User: What surface does this nanobody cover on its target, a bacterial DUF5615 domain-containing protein?

Target: MRLLFDQNISHRLVKQIIDLFPEAKQVRELGIENFSDRSIWEFAKEKEYIIVTFDGDFYDFSLVYGHPPKIVWLRCLNQTTKNIEVVLRKYHSKIMDFYLDKDLACLEIIQKF

Starting nanobody: QVQLQESGGGLVQPGGSLRLSCAASGSSIADSNVGWYRQAPGKQREQVATIFSDGYILYADSVKGRFTISRDNAKNTVYLQMNSLKPEDTAVYYCNARTRLNGGGYSRSWGQGTQVTVSS

Predicted starting complex, target first:
Amino acid sequence: MRLLFDQNISHRLVKQIIDLFPEAKQVRELGIENFSDRSIWEFAKEKEYIIVTFDGDFYDFSLVYGHPPKIVWLRCLNQTTKNIEVVLRKYHSKIMDFYLDKDLACLEIIQKF
Amino acid sequence: QVQLQESGGGLVQPGGSLRLSCAASGSSIADSNVGWYRQAPGKQREQVATIFSDGYILYADSVKGRFTISRDNAKNTVYLQMNSLKPEDTAVYYCNARTRLNGGGYSRSWGQGTQVTVSS
Repeated sequence: MRLLFDQNISHRLVKQIIDLFPEAKQVRELGIENFSDRSIWEFAKEKEYIIVTFDGDFYDFSLVYGHPPKIVWLRCLNQTTKNIEVVLRKYHSKIMDFYLDKDLACLEIIQKF
Repeated sequence: QVQLQESGGGLVQPGGSLRLSCAASGSSIADSNVGWYRQAPGKQREQVATIFSDGYILYADSVKGRFTISRDNAKNTVYLQMNSLKPEDTAVYYCNARTRLNGGGYSRSWGQGTQVTVSS
């Protein structure tokens, strides 16, 4: 299972979650952060990433184009790197179940802190 | 620490071709993703192409079909073949290398740039 964090999620998060998500990457570390959302979408499809994002742009792509790639949409107030780490650890098993699900295109995680 | 040096820029007429080289020294780029970026006067730097360490390639829509990125790990060099050049391709072209470090960090290096001018 490969998570790809978009440019709006701090690249520092990857170090904090590598124990649970050893293949997680962020677009800046891959050198693709300035490509269009469509290019990142197609990259994630080809390389079998799940896109993790704060905003609805990739959710809108999933409505139009389906999956792959799957989308994890984080709808969290107070989006500090620590809070996002807590969410990802809390929902690790649900993200794994979502990864294995063949029908669902988007997992929406709503967390208030 | 990897050092990057671009070469191959110059003046060319519309429809012409150039081949840019990004030569690396100091360490190998075999495990690096290497990208080409460009910056025209008064504009923001934009991403042109990236070749991944595994050979996967992304192009910006504006250059797709005209530009080809390639790597030669034995020569520690990445190339950008630019065909069907247009005046809007005029810019300073930079290469950039990014390497995943153990534990989730990465290193980043920029070259100094090479000028490409497409003018009739």

Model: It covers a loop and the neighboring helices. Target I32, F35 and F43 form a hydrophobic patch under CDR2, while CDR3 meets a charged stretch comprising target K25, R28, E29 and E33. Numbering is sequential along each chain, with no antibody scheme. Every structure and binding effect here is computed, not measured.

User: How does F52P/R98I/G105F/Y106L compare with the start?

Model: It is strongly disfavored by the calculation. In the start, binder F52 sits on target L30, I32 and F43, binder R98 forms a salt bridge with target E33, and binder Y106 rests on target H11, R28 and E29. The variant cannot be placed reliably, and no single substitution can be blamed.

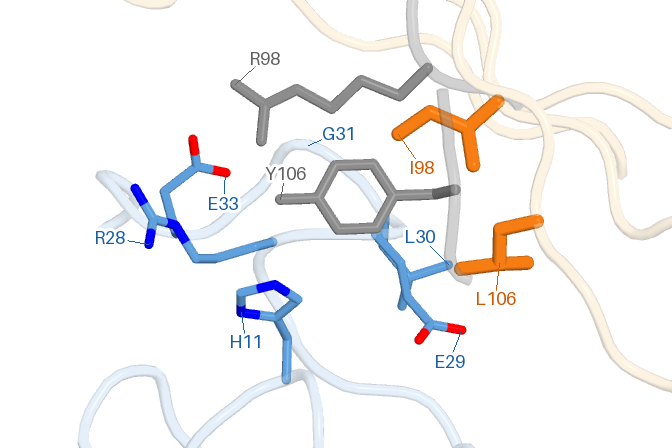
Y106L and R98I near target H11, R28, E29 and E33, with old side chains gray, new ones orange and target residues blue. These views use one predicted model apiece and draw its polar contacts as dashes; the text counts only contacts that most of the models share.

User: What about Y56W/L58Y/R98I/G103L?

Model: Predicted affinity is much lower. Binder Y56 and L58, both on the hydrophobic patch, become bulkier, and position 98 loses its charge. Crowding or the missing salt bridge could be responsible, but there is no dependable structure to tell.

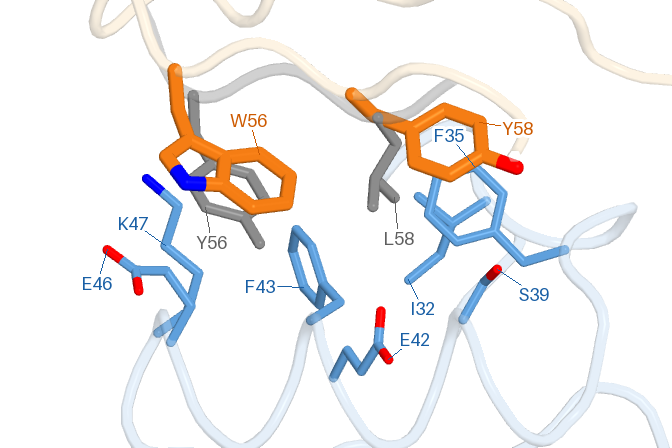
Y56W and L58Y beside target I32, F35, F43, E46 and K47.

User: And R98K alone?

Model: It is predicted to be severely damaging. Besides pairing with target E33, binder R98 hydrogen-bonds to the backbone of target R28 and lies against G31. Lysine yields no convincing complex, which suggests that positive charge alone cannot replace arginine's broad, branched tip in this setting.

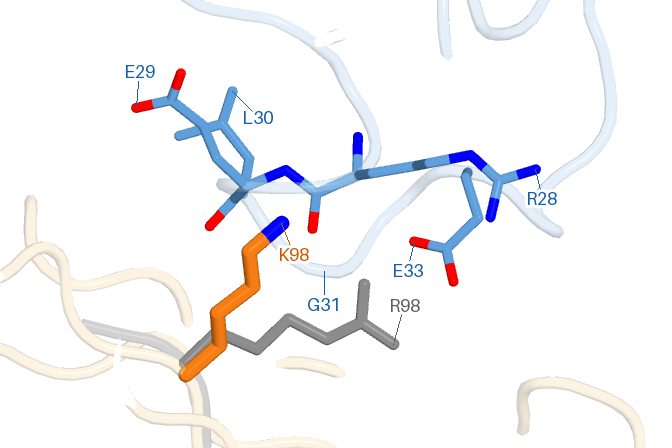
R98K overlaid on the earlier pose, near target R28, G31 and E33.

User: How does F52Y/D54W/R100I/Y106G fare?

Model: The calculation heavily disfavors it. The substitutions remove the charges that pair binder D54 with target K47 and binder R100 with target E29, along with the ring at 106. Those losses may add up, though the binding mode is too uncertain to show it.

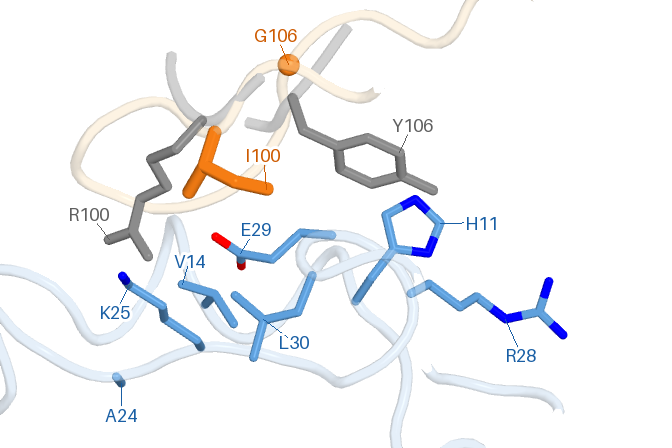
R100I and Y106G overlaid on the earlier pose, near target H11, K25, R28 and E29.

User: What does L58M do?

Model: It is predicted to be advantageous. Leucine touches target I32 and F35; methionine keeps both and also reaches S39 and F43. Its longer, flexible, unbranched chain probably fills the hydrophobic patch more fully. This variant becomes the incumbent, the design on which further substitutions are made.

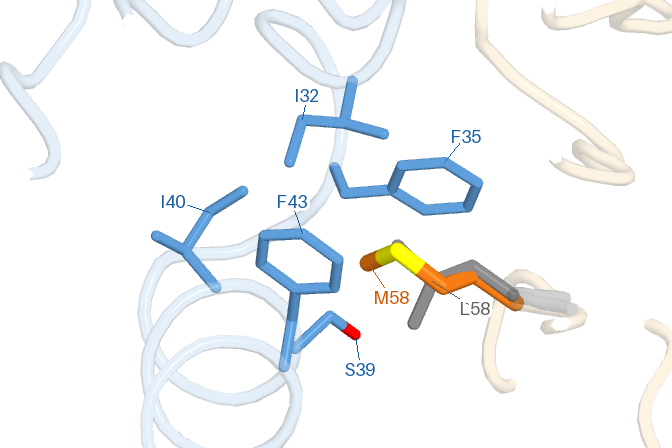
L58M among target I32, F35, S39 and F43.

User: What happens with N33M/Y59K/R98F/G105I?

Model: Predicted affinity falls far below the incumbent's. Binder N33 and R98 hydrogen-bond to the target backbone at L30 and R28, which their replacement side chains cannot do, whereas binder Y59 and G105 only graze the target. Losing those bonds is a plausible cause, but no trustworthy pose emerges.

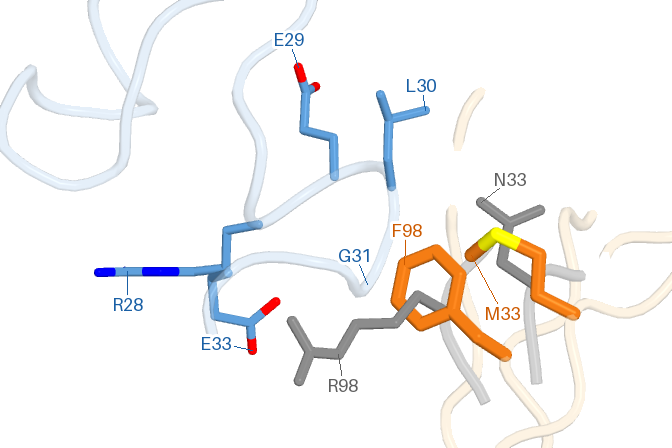
R98F and N33M near target R28, L30, G31 and E33.

User: And Y106I?

Model: It is disfavored by the calculation. Tyrosine spans target H11, R28 and E29, while isoleucine reaches only E29. Binder T50 also loses its hydrogen bond to target G31, and binder R100 its packing on target K25. A broad ring seems to cover this surface better than a short, branched chain.

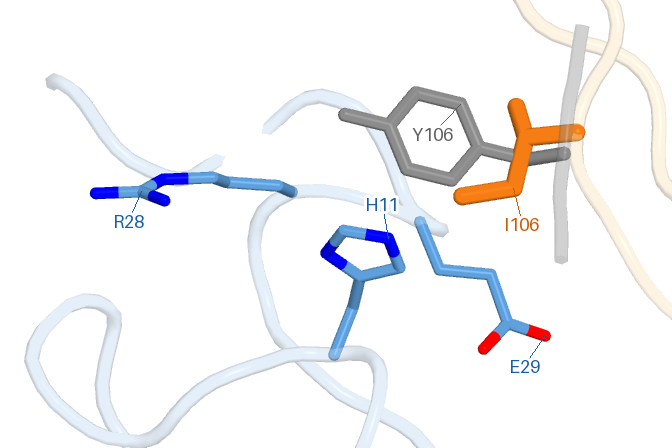
Y106I beside target H11, R28 and E29.

User: What about N33Y?

Model: Predicted affinity is far lower. Tyrosine lies against target L30 but gives up asparagine's hydrogen bond to that backbone. Elsewhere, binder R100 no longer packs against target K25, and binder R108 approaches the similarly charged target R28. The site appears to suit a small polar side chain.

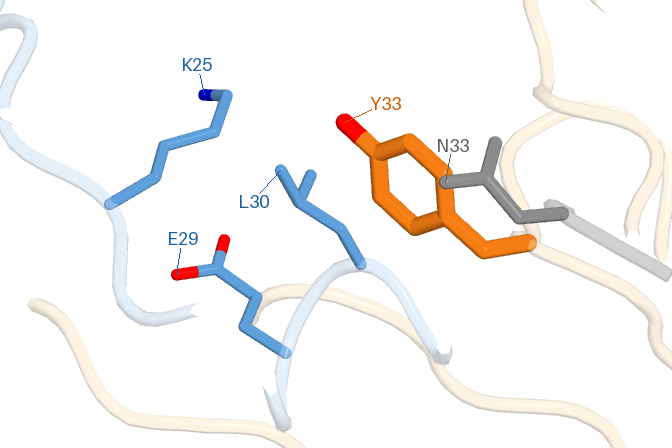
N33Y near target K25, E29 and L30.

User: How does F52L/Y56G/Y59R/Y106R compare?

Model: It is predicted to be very damaging. It strips out aromatic rings that cover target I32 and F43, and puts arginine at binder position 106, next to target R28. Lost packing and charge repulsion are reasonable guesses, since the complex is not modelled with confidence.

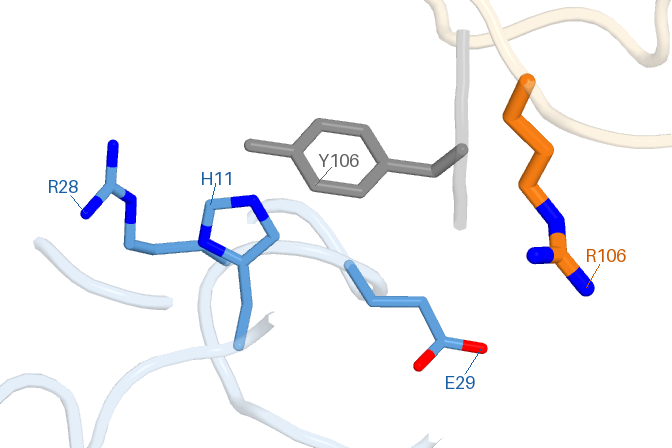
Y106R overlaid on the earlier pose, beside target H11, R28 and E29.

User: What does G104A do?

Model: It is predicted to be tolerated, with essentially no change. Glycine only brushes target K15, while alanine's methyl group settles against V14 and K15. The extra contact brings no evident benefit, so the incumbent keeps glycine.

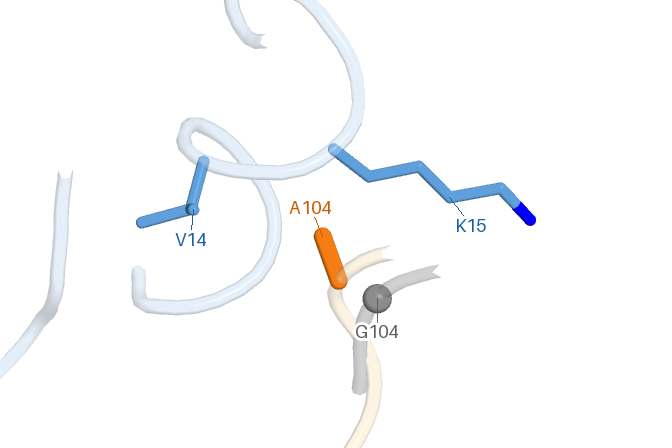
G104A next to target V14 and K15.

User: And Y56M?

Model: Predicted affinity is lower. Methionine touches the same target residues as tyrosine, F43, E46 and K47, so the local contacts do not explain the drop. A flat ring may fit them better, and binder R108 also moves near target R28, a possible repulsion.

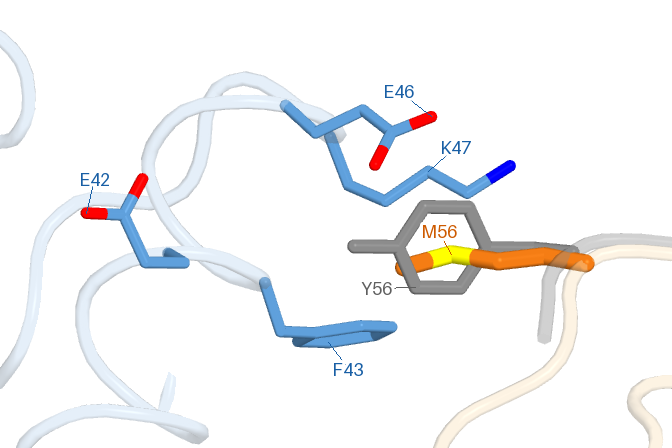
Y56M against target F43, E46 and K47.

User: What about T50S/D54G/Y56I/G103A?

Model: The calculation strongly disfavors it. Binder T50, which touches target F35, is trimmed, while the salt bridge to target K47 and the ring at binder position 56 disappear. CDR2 may lose much of its hold, but without a reliable pose or separate variants the causes stay entangled.

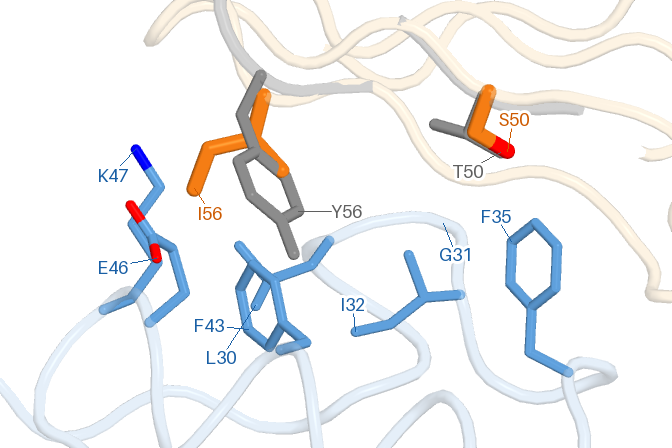
Y56I and T50S overlaid on the earlier pose, near target G31, F35, F43 and K47.

User: How does G105D fare?

Model: Predicted affinity is higher. Glycine hardly reaches target K15, whereas aspartate lies against it, and binder R100 gains a hydrogen bond to the backbone of target P22. A negative charge beside lysine plausibly helps, although this model shows no salt bridge between them. G105D joins L58M in the incumbent.

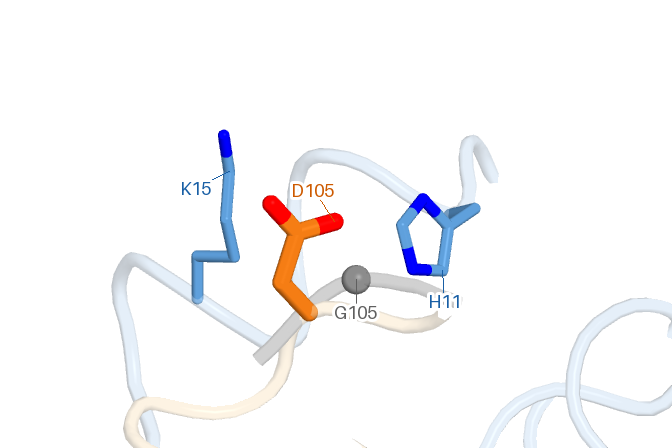
G105D near target H11 and K15.

User: What happens with Y106F?

Model: Predicted affinity is about the same. Phenylalanine covers target H11, R28 and E29 as tyrosine does, and binder D105 now forms a salt bridge with target K15. Taken with Y106I, this suggests that the ring matters and the hydroxyl is dispensable. The incumbent stays unchanged.

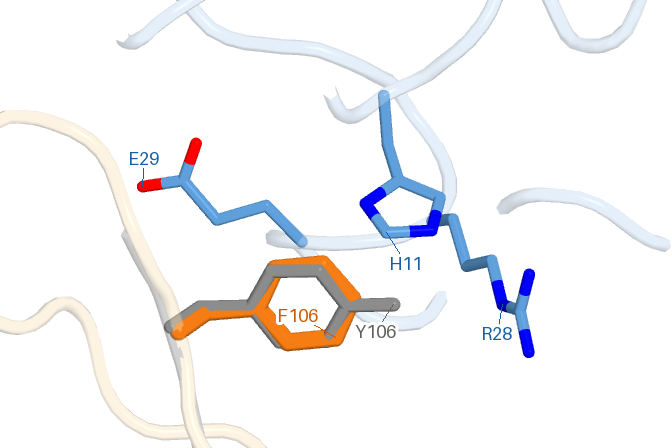
Y106F beside target H11, R28 and E29.

User: And G104V?

Model: It is predicted to be highly damaging. Binder G104 skims target V14, K15 and I18, and with valine no credible pose is found. Since alanine is tolerated, a branched side chain may be too bulky here or may distort the loop.

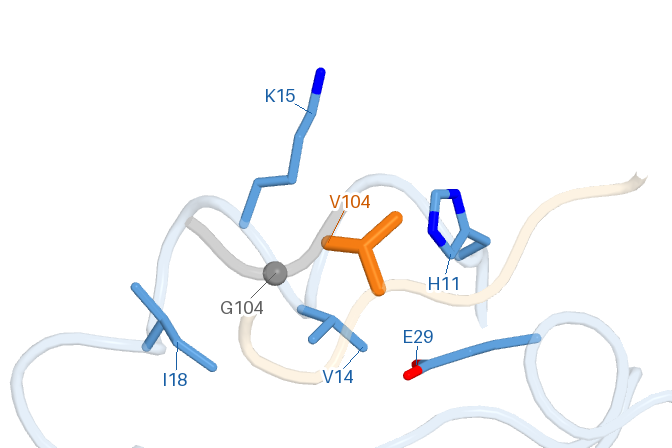
G104V overlaid on the earlier pose, near target V14, K15 and I18.

User: What about R98V/R100L/G103P/Y106F?

Model: It is favored by the calculation and becomes the incumbent. Binder V98 rests on target E29 and G31, while binder R108 takes over R98's former bonds to target E33 and the R28 backbone. That handover may explain why R98 can go here, although the other variants replacing it fare badly.

Binder L100 still lies on target K25 and E29, giving up arginine's salt bridge and backbone hydrogen bonds but removing a positive charge beside K25. Binder P103 meets target I18 and may stiffen the loop, and binder F106 keeps the ring contacts. Binder T50 loses its hydrogen bond to target G31, and binder F52 its contact with target L30. Y106F alone is neutral, and the gain cannot be assigned to any one substitution.

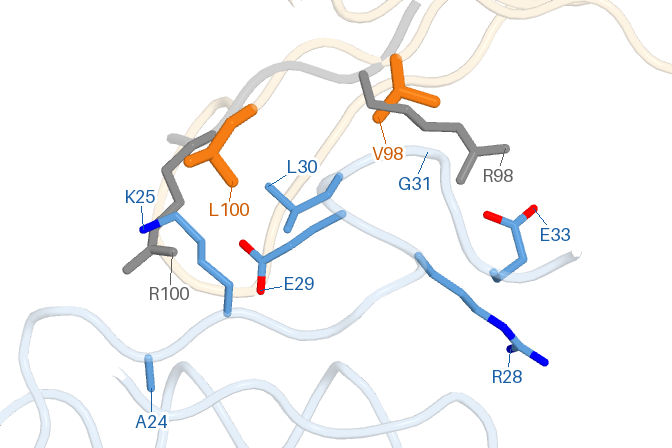
R100L and R98V near target K25, R28, E29, G31 and E33.

User: Which design comes out best overall?

Model: The one carrying L58M/R98V/R100L/G103P/G105D/Y106F. It is strongly favored over the start by the calculation, and its interface is modelled with confidence.

Its sequence: QVQLQESGGGLVQPGGSLRLSCAASGSSIADSNVGWYRQAPGKQREQVATIFSDGYIMYADSVKGRFTISRDNAKNTVYLQMNSLKPEDTAVYYCNAVTLLNPGDFSRSWGQGTQVTVSS

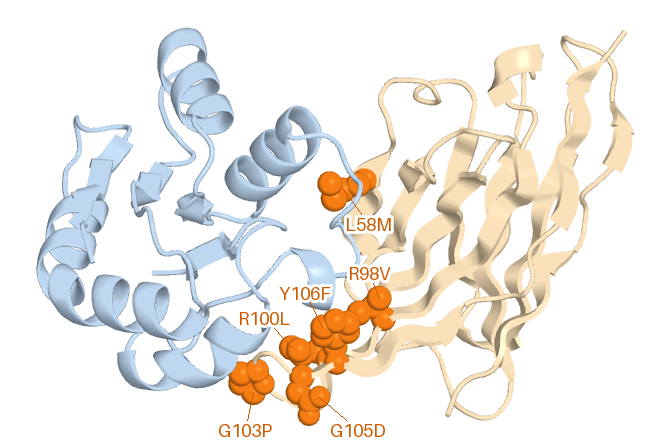
The whole final complex, with the target pale blue, the binder pale orange and side chains that differ from the start as orange spheres.

User: So what does this target want from a binder?

Model: The predictions favor close cover of its hydrophobic patch, with methionine at binder position 58 and aromatic rings at 52 and 56. Polar contacts surround that core: binder N33 and Q47 hydrogen-bond to the target backbone, and binder D54 pairs with target K47. The roles of binder Q47, F52 and D54 are inferred from contacts, as none is changed alone.

In CDR3, they favor an aromatic ring at 106, aspartate at 105 near target K15, and glycine or alanine at 104. Binder V98, L100 and P103 are favored as a group, with R108 supplying the arginine for target E33. They argue against replacing binder R98 with lysine, putting tyrosine at 33 or valine at 104, and trading the rings at 56 or 106 for nonaromatic side chains.